Nanobody design against a Myxococcales cytochrome b5 domain

The target is a cytochrome b5 domain-containing protein from a Myxococcales bacterium. The site spans helices and loops, with aromatic and aliphatic side chains alongside charged ones.

Target sequence: MGLLDKIVQNTKFVAKAVRAATRERVQPAPREPLPKGEARDYTADELRGYDGSDKTRPVLLAIEGRVFDVTHGRSFYGKGGPYEMFAGRECAVALAKMSFDEADVHGDTSVLDDFERGKLNDWLETFEGKYVELGKLVS

Starting nanobody: DVQLVESGGGLVQPGGSLRLSCAASESISEDELMAWYRQGPGEQRELVAVIESESLILYADSVKGRFTISRDNAKNMVYLLMSNLRPEDTAVYYCNRGGSEPWGQGTQVTVSS

Structure prediction before any mutation:
């Protein structure tokens, strides 16, 4: 049992290392560092500038006025991704209502019932674990 | 290199139900977003439902309350349970990993009396 497990683990390690080394041998076009959001408060107008349309900028969004840097999730939140409508916006109500419709992309949580509030809390717990919180959405 | 194969489509009367299945060729990470899209005649492909976990699910307004997305990572499956089907739900349905190429062949759903 232990010998087979060691062989499997060594094979996975070698395959990962080969894949990494292959990527390193490829000379990419000039690259910029992955953008990072600044730890500060943002206005709604500023936040809209981080909607994923400019790949040299971070991708940000807000949930109940808490601003998160979702740049590491650009495949989801960037243009073409399934969550693209949330980038650069306050989206608490859409998440709470399990909706990606434009009319629900806003922050007026007074419209939520207890079930929807529970869903919003599930999303917030996930964001708190996956993404850096930068500050508050002000104004 | 995960391959996704859709199945479970068919002809159904209005008000009927179908369960679509999406078989993955290998394990799907629990962090991986899975989605169902559909494309009606002469229309662009549109997002129908998204699942990241059992508690992180989104739906298009047009299907909310009628469709249920789920996943069974132990079986490498994603499902779409469609209830109270209407003619407007007629489309080819696609399972996909967050809108990324490549797309499968899809499974046809036709709602007609």
């Amino acid at each position: 049992m232990g010998l087979l497990d060691k062989i499997v683990q060594n094979t996975k390690f070698v395959a990962k290392a080969v894949r990494a080394a292959t990527r390193e041998r490829v000379q990419p076009a000039p690259r910029e560092p992955l953008p990072k959001g600044e730890a500060r408060d943002y206005t709604a107008d500023e936040l809209r500038g981080y909607d994923g349309s400019d790949k040299t900028r971070p991708v940000l969004l807000a949930i109940e006025g808490r601003v998160f840097d979702v740049t590491h999730g650009r495949s989801f939140y960037g243009k073409g991704g399934p969550y693209e409508m949330f980038a650069g916006r306050e989206c608490a109500v859409a998440l709470a209502k399990m909706s990606f419709d434009e009319a629900d992309v806003h922050g007026d949580t007074s419209v939520l019932d207890d079930f929807e509030r529970g869903k919003l809390n599930d999303w917030l717990e996930t964001f708190e674990g996956k993404y850096v919180e930068l500050g508050k959405l002000v104004s | 290199d995960v391959q996704l194969v859709e199945s479970g489509g068919g002809l159904v009367q209005p008000g009927g139900s179908l369960r679509l299945s999406c078989a993955a060729s290998e394990s799907i990470s629990e962090d991986e977003l899975m989605a169902w899209y559909r494309q009606g005649p002469g229309e662009q492909r549109e997002l129908v439902a998204v699942i990241e976990s059992e508690s992180l699910i989104l739906y298009a307004d047009s299907v909310k309350g009628r469709f249920t997305i789920s996943r069974d990572n132990a079986k490498n499956m994603v499902y779409l349970l469609m209830s109270n089907l209407r003619p407007e739900d007629t489309a080819v349905y696609y399972c996909n990993r967050g809108g990324s190429e490549p797309w499968g062949q899809g499974t046809q759903v036709t709602v007609s009396s």

Numbering is sequential along each chain, not by an antibody scheme. Every statement about binding comes from a prediction, and the structures too are computed rather than measured.

At the start, binder Leu58 in CDR2 lies among target Tyr83, Phe86, Leu95, Met98, Phe100 and Trp123, while Leu33 in CDR1 rests on target Phe76, Pro82 and Tyr83. Each trial changes binder residues in the best design so far.

1. Tryptophan in place of Val50, with glutamate in place of Asp31, makes predicted binding much weaker. Val50 lies against target Tyr83, while Asp31 only grazes the target. The variant cannot be placed reliably; crowding by the large indole is one possible cause.

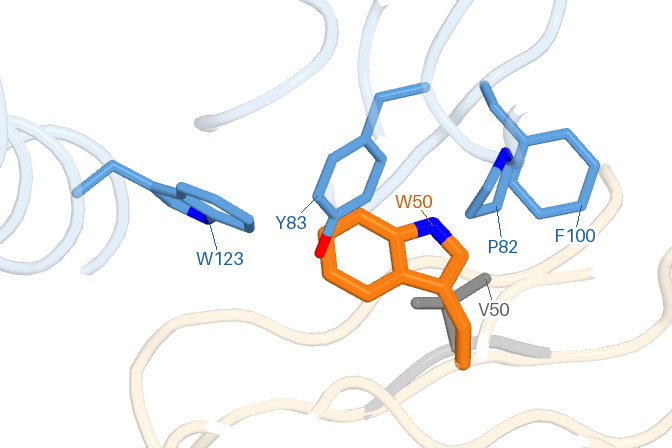
Tryptophan in place of Val50, overlaid on the earlier pose, with the old side chain gray, the new orange, and target Pro82, Tyr83, Phe100 and Trp123 blue. The close-ups each come from a single predicted structure, whose polar contacts are dashed; the discussion ignores those that don't recur across predictions.

2. Tryptophan in place of Leu33 and valine in place of Leu58 bring a large predicted loss. Both leucines meet hydrophobic target surface, and no dependable pose remains. Tryptophan may be too bulky, valine too short, or both.

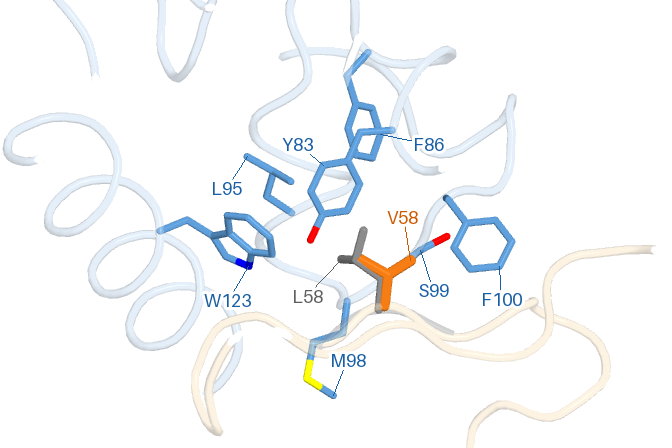
Valine in place of Leu58, overlaid near target Tyr83, Phe86 and Trp123.

3. Glutamate in place of Asp31 and aspartate in place of Tyr59 are expected to hurt badly. Tyr59 forms a backbone-to-backbone hydrogen bond with target Met98. That bond needs no particular side chain and the new pose is uncertain, so contacts leave the loss unexplained.

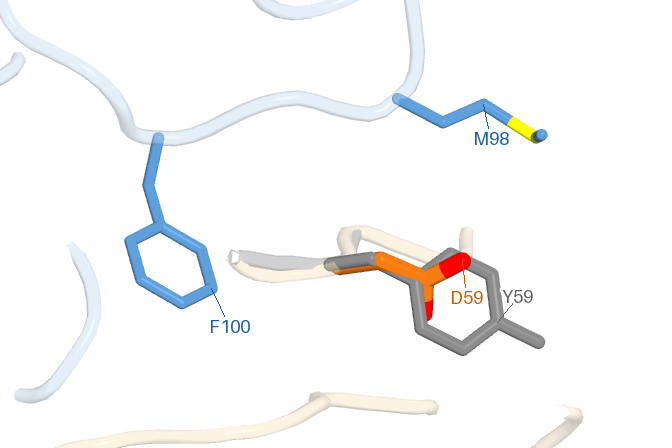
Aspartate in place of Tyr59, overlaid near target Met98 and Phe100.

4. With glutamine in place of Glu52 and serine in place of Gly99, predicted binding is stronger. The binder shifts, and position 52 trades a salt bridge with target Lys130 for a hydrogen bond to target Tyr83. The new CDR3 serine brushes target Gly80, where glycine had no lasting contact. A neutral amide may suit the aromatic surroundings, though neither change is isolated. Both carry forward.

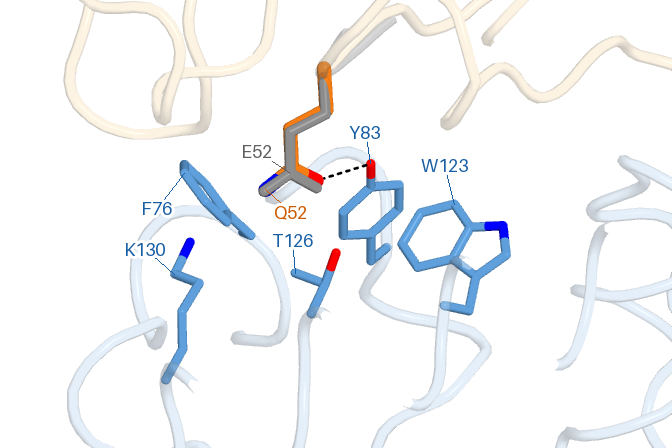
Glutamine in place of Glu52, overlaid in the new pose near target Tyr83 and Lys130.

5. Isoleucine in place of Leu56 and glutamine in place of Leu58 are predicted to destabilize the complex greatly. Leu56 rests on target Asp122, Trp123 and Thr126, beside the hydrophobic patch that holds binder Leu58. No trustworthy pose emerges, perhaps because burying an amide in that patch is costly.

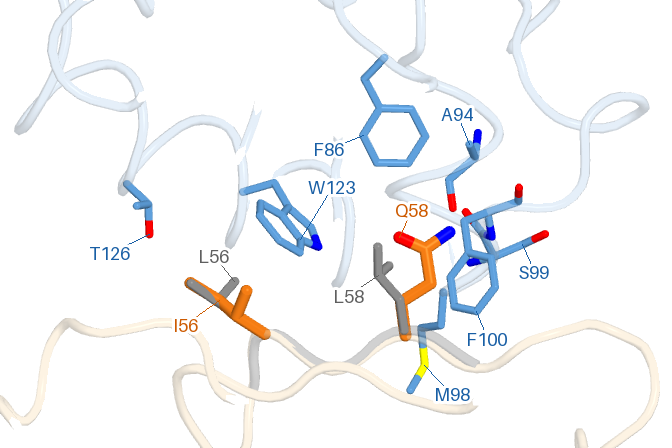
Isoleucine and glutamine in place of Leu56 and Leu58, overlaid near target Phe86, Met98 and Trp123.

6. A design with alanine in place of Ser55 and histidine in place of Tyr59 is expected to be a much weaker binder. Ser55 touches target Asp122, and Tyr59 bonds to the backbone of target Met98. The variant's placement is uncertain, and these contacts offer no clear cause.

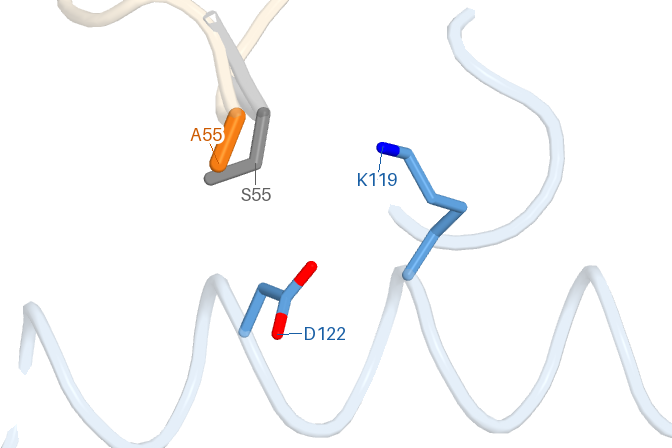
Alanine in place of Ser55, overlaid near target Lys119 and Asp122.

7. Phenylalanine in place of Leu33 and asparagine in place of Glu101 give a large predicted loss. The ring keeps target Phe76 and Pro82 but loses Tyr83. The binder shifts, breaking its Gln52 bond to target Tyr83 and its Ile57 contact with target Met98. Position 101 makes no steady contact either way, so the ring's bulk is the likelier cause.

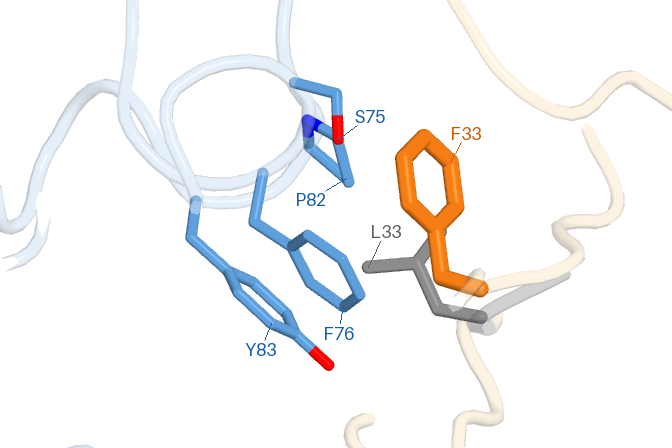
Phenylalanine in place of Leu33, beside target Phe76, Pro82 and Tyr83.

8. Asparagine in place of Leu58 and tyrosine in place of Gly98 leave predicted binding far weaker. No reliable pose is found. Asparagine probably suits the hydrophobic patch poorly, and tyrosine may not fit where glycine skims target Ser75 and Pro82.

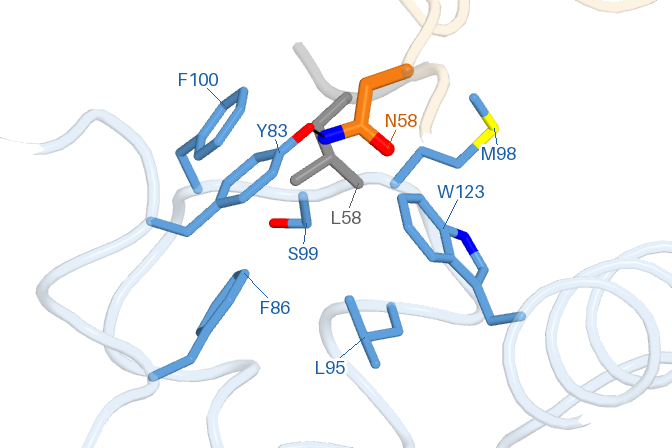
Asparagine in place of Leu58, among target Tyr83, Phe86, Met98 and Trp123.

9. Proline in place of Leu33 and glutamine in place of Ser100 are expected to help. Proline keeps target Phe76 and Tyr83 but not Pro82, while binder position 100 has no steady contact before or after. Binder Asp31 gains a backbone hydrogen bond to target Lys130, and binder Glu32 and Val50 now meet target Phe76 and Pro82, respectively. Proline's constrained backbone may settle CDR1 against the site. Both changes are kept.

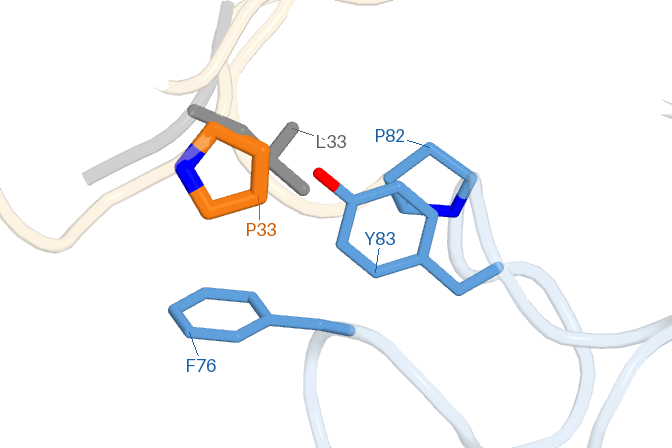
Proline in place of Leu33, beside target Phe76, Pro82 and Tyr83.

10. Glutamate in place of Val50 and glycine in place of Ser99 are predicted to destabilize the complex severely. The valine covers target Pro82 and Tyr83, and the serine meets target Gly80. The new pose is unresolved, but a buried charge or a looser CDR3 could be responsible.

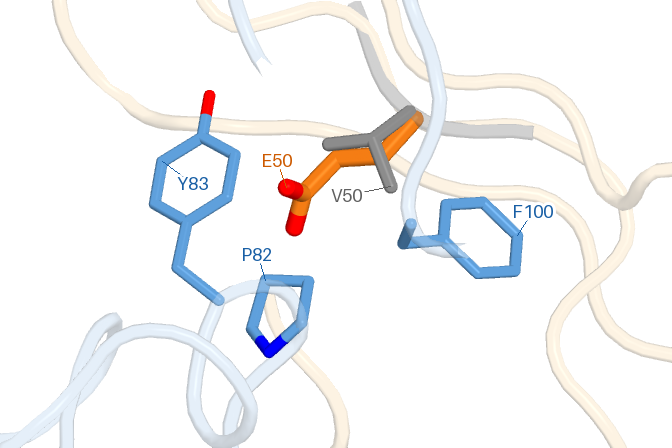
Glutamate in place of Val50, overlaid near target Pro82, Tyr83 and Phe100.

11. With tyrosine in place of Glu54 and glutamate in place of Tyr59, predicted binding is much weaker. Position 54 makes no steady contact, but position 59 loses its backbone bond to target Met98. Binder Leu58, Ala60 and Lys64 also lose target Tyr83, Phe100 and Lys97, respectively. New contacts with target Ser75 and Lys119 apparently fail to compensate.

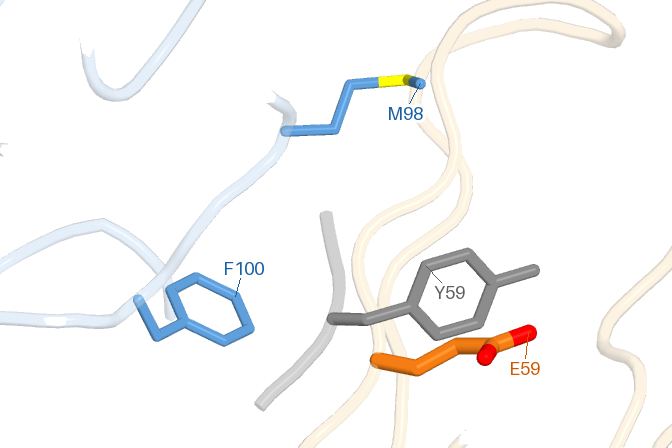
Glutamate in place of Tyr59, beside target Met98 and Phe100.

12. Alanine in place of both Glu32 and Leu56 leaves predicted binding about the same. Ala32 still meets target Phe76, and Ala56 keeps target Trp123 while losing Asp122 and Thr126. Hydrogen bonds to target Lys119 and Lys130 disappear, perhaps offset by a new backbone bond between binder Ser99 and target Gly80. Neither change is kept.

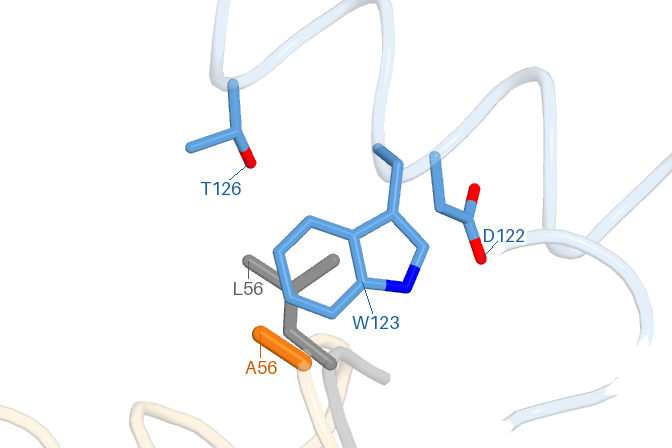
Alanine in place of Leu56, beside target Asp122, Trp123 and Thr126.

13. Isoleucine in place of Met34 and asparagine in place of Gly98 yield a predicted gain. Where glycine made only glancing contact, asparagine hydrogen-bonds to the backbone of target Ser75, and binder Ser99 gains a backbone bond with target Gly80. This anchoring of CDR3 plausibly explains the gain, although position 34, without steady contacts, could act indirectly. Both changes carry forward.

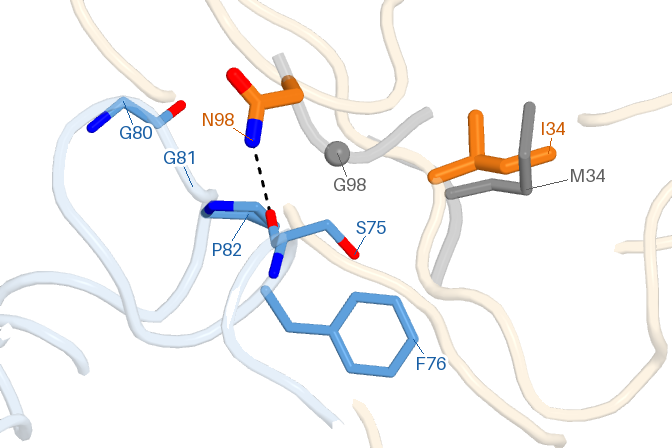
Isoleucine and asparagine in place of Met34 and Gly98, with target Ser75, Phe76 and Gly80.

14. Isoleucine in place of both Leu56 and Leu58 is expected to hurt greatly. Both leucines touch target Trp123, and the variant has no dependable pose. Hydrophobicity is preserved, so side-chain shape or backbone preference probably matters. The earlier tolerance of alanine at 56 points tentatively to position 58.

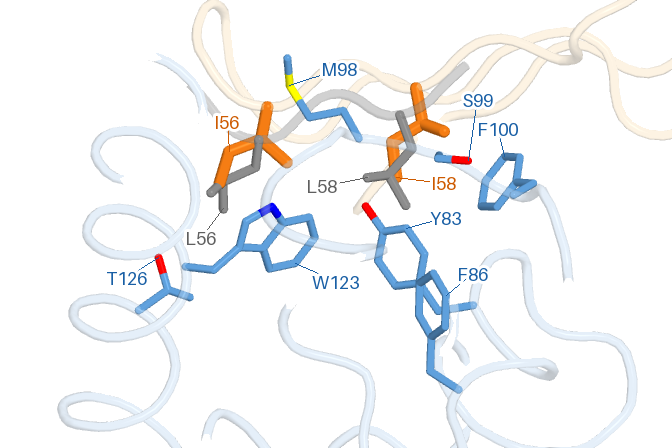
Isoleucine in place of Leu56 and Leu58, near target Tyr83, Phe86 and Trp123.

15. Glutamate in place of Gln52 and glycine in place of Asn98 produce a large predicted loss. Glutamate keeps the bond to target Tyr83, touches Trp123 and regains the Lys130 salt bridge. Glycine gives up the bond to target Ser75, and binder Pro33, Ser55 and Ile57 each lose packing. The restored salt bridge does not appear to cover these costs.

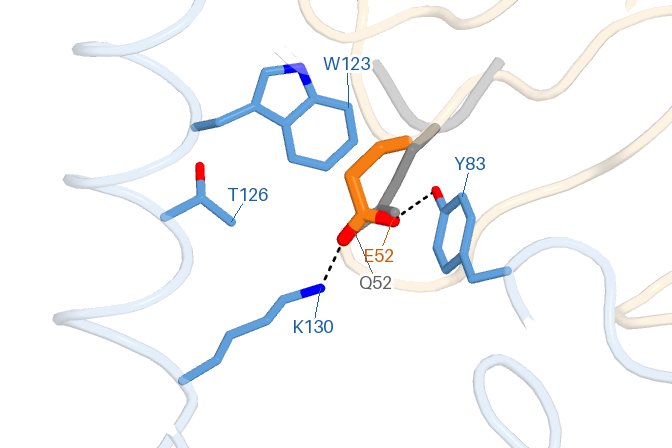
Glutamate in place of Gln52, beside target Tyr83, Trp123 and Lys130.

16. With alanine in place of Pro33 and glycine in place of Asn98, the design is expected to be a far weaker binder. Alanine retains target Phe76 but loses Pro82 and Tyr83, and the bond to target Ser75 goes again. Thinner packing and a freer CDR3 may both contribute.

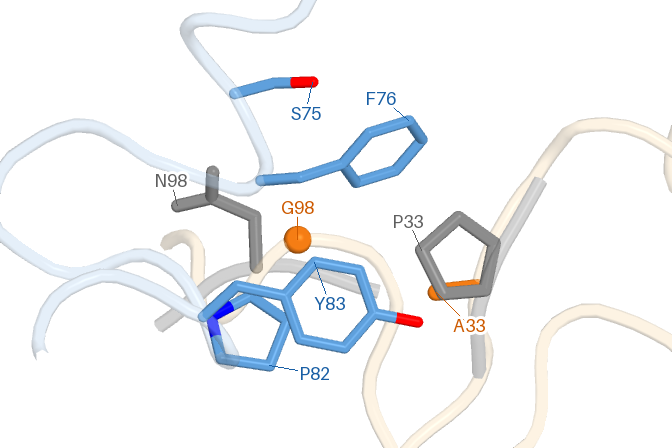
Alanine and glycine in place of Pro33 and Asn98, overlaid in the new pose near target Ser75, Phe76 and Tyr83.

17. Tyrosine in place of Pro33 and isoleucine in place of Tyr59 make predicted binding much weaker. Ile59 preserves the backbone bond with target Met98, but Tyr33 keeps only target Phe76. The binder shifts, and its Asn98 loses the bond to target Ser75. As with phenylalanine, a large ring at 33 seems to displace the interface.

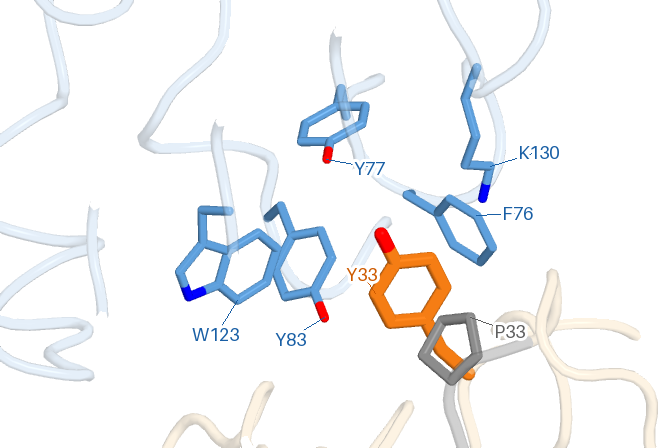
Tyrosine in place of Pro33, overlaid in the new pose near target Phe76, Tyr77 and Tyr83.

18. Leucine in place of Pro33 and glycine in place of Asn98 are predicted to destabilize the complex greatly. Leucine reaches the same target residues as proline, but binder Glu32 and Val50 lose target Phe76 and Pro82, respectively. The bond to target Ser75 and the backbone pairing with target Gly80 also vanish, again suggesting that CDR3 anchoring matters.

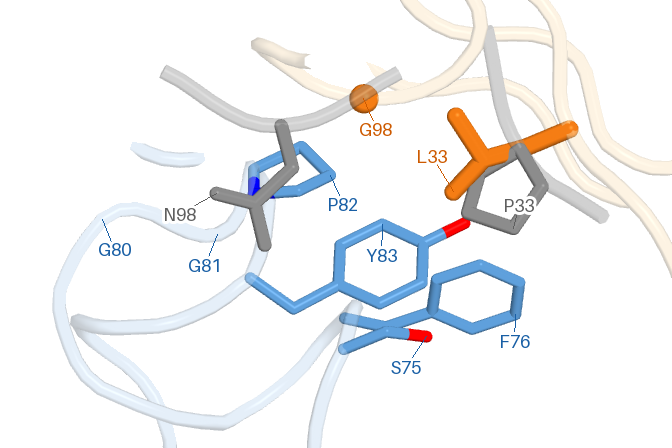
Leucine and glycine in place of Pro33 and Asn98, near target Ser75, Phe76, Gly80 and Pro82.

The best design overall comes from trial 13: DVQLVESGGGLVQPGGSLRLSCAASESISEDEPIAWYRQGPGEQRELVAVIQSESLILYADSVKGRFTISRDNAKNMVYLLMSNLRPEDTAVYYCNRNSQEPWGQGTQVTVSS

It carries Pro33, Ile34, Gln52, Asn98, Ser99 and Gln100. Its interface is modelled with confidence, and its predicted binding is much stronger than the starting design's.

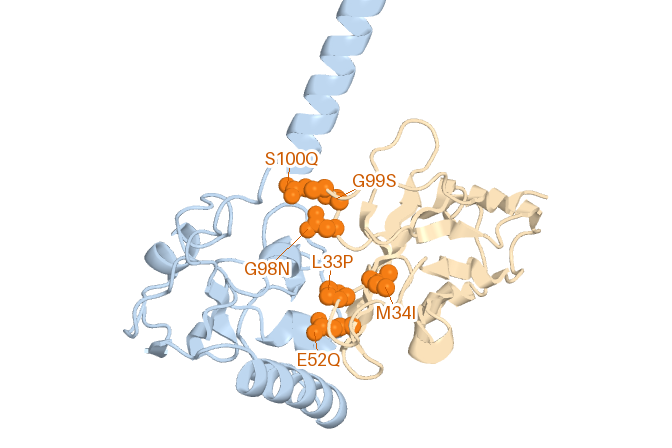
The final complex, with the target pale blue, the binder pale orange and side chains that differ from the start as orange spheres.

The predictions favor a hydrophobic CDR2 core, with Leu58 in the patch around target Phe86, Met98 and Trp123, and compact Val50 over target Pro82 and Tyr83. They also favor Gln52 bonding to target Tyr83 and Tyr59 pairing backbones with target Met98. In CDR1, proline at 33 suits the surface around target Phe76. In CDR3, polar Asn98, Ser99 and Gln100 bond to the target backbone at Ser75, Gly80 and Lys79, respectively. Binder positions 32 and 56 tolerate alanine together.

The predictions argue against aromatic rings at binder position 33, bulk or charge at 50, polar or beta-branched residues at 58, replacing Tyr59, and returning to glycine at 98. Because every trial pairs changes, these preferences for single positions remain inferences.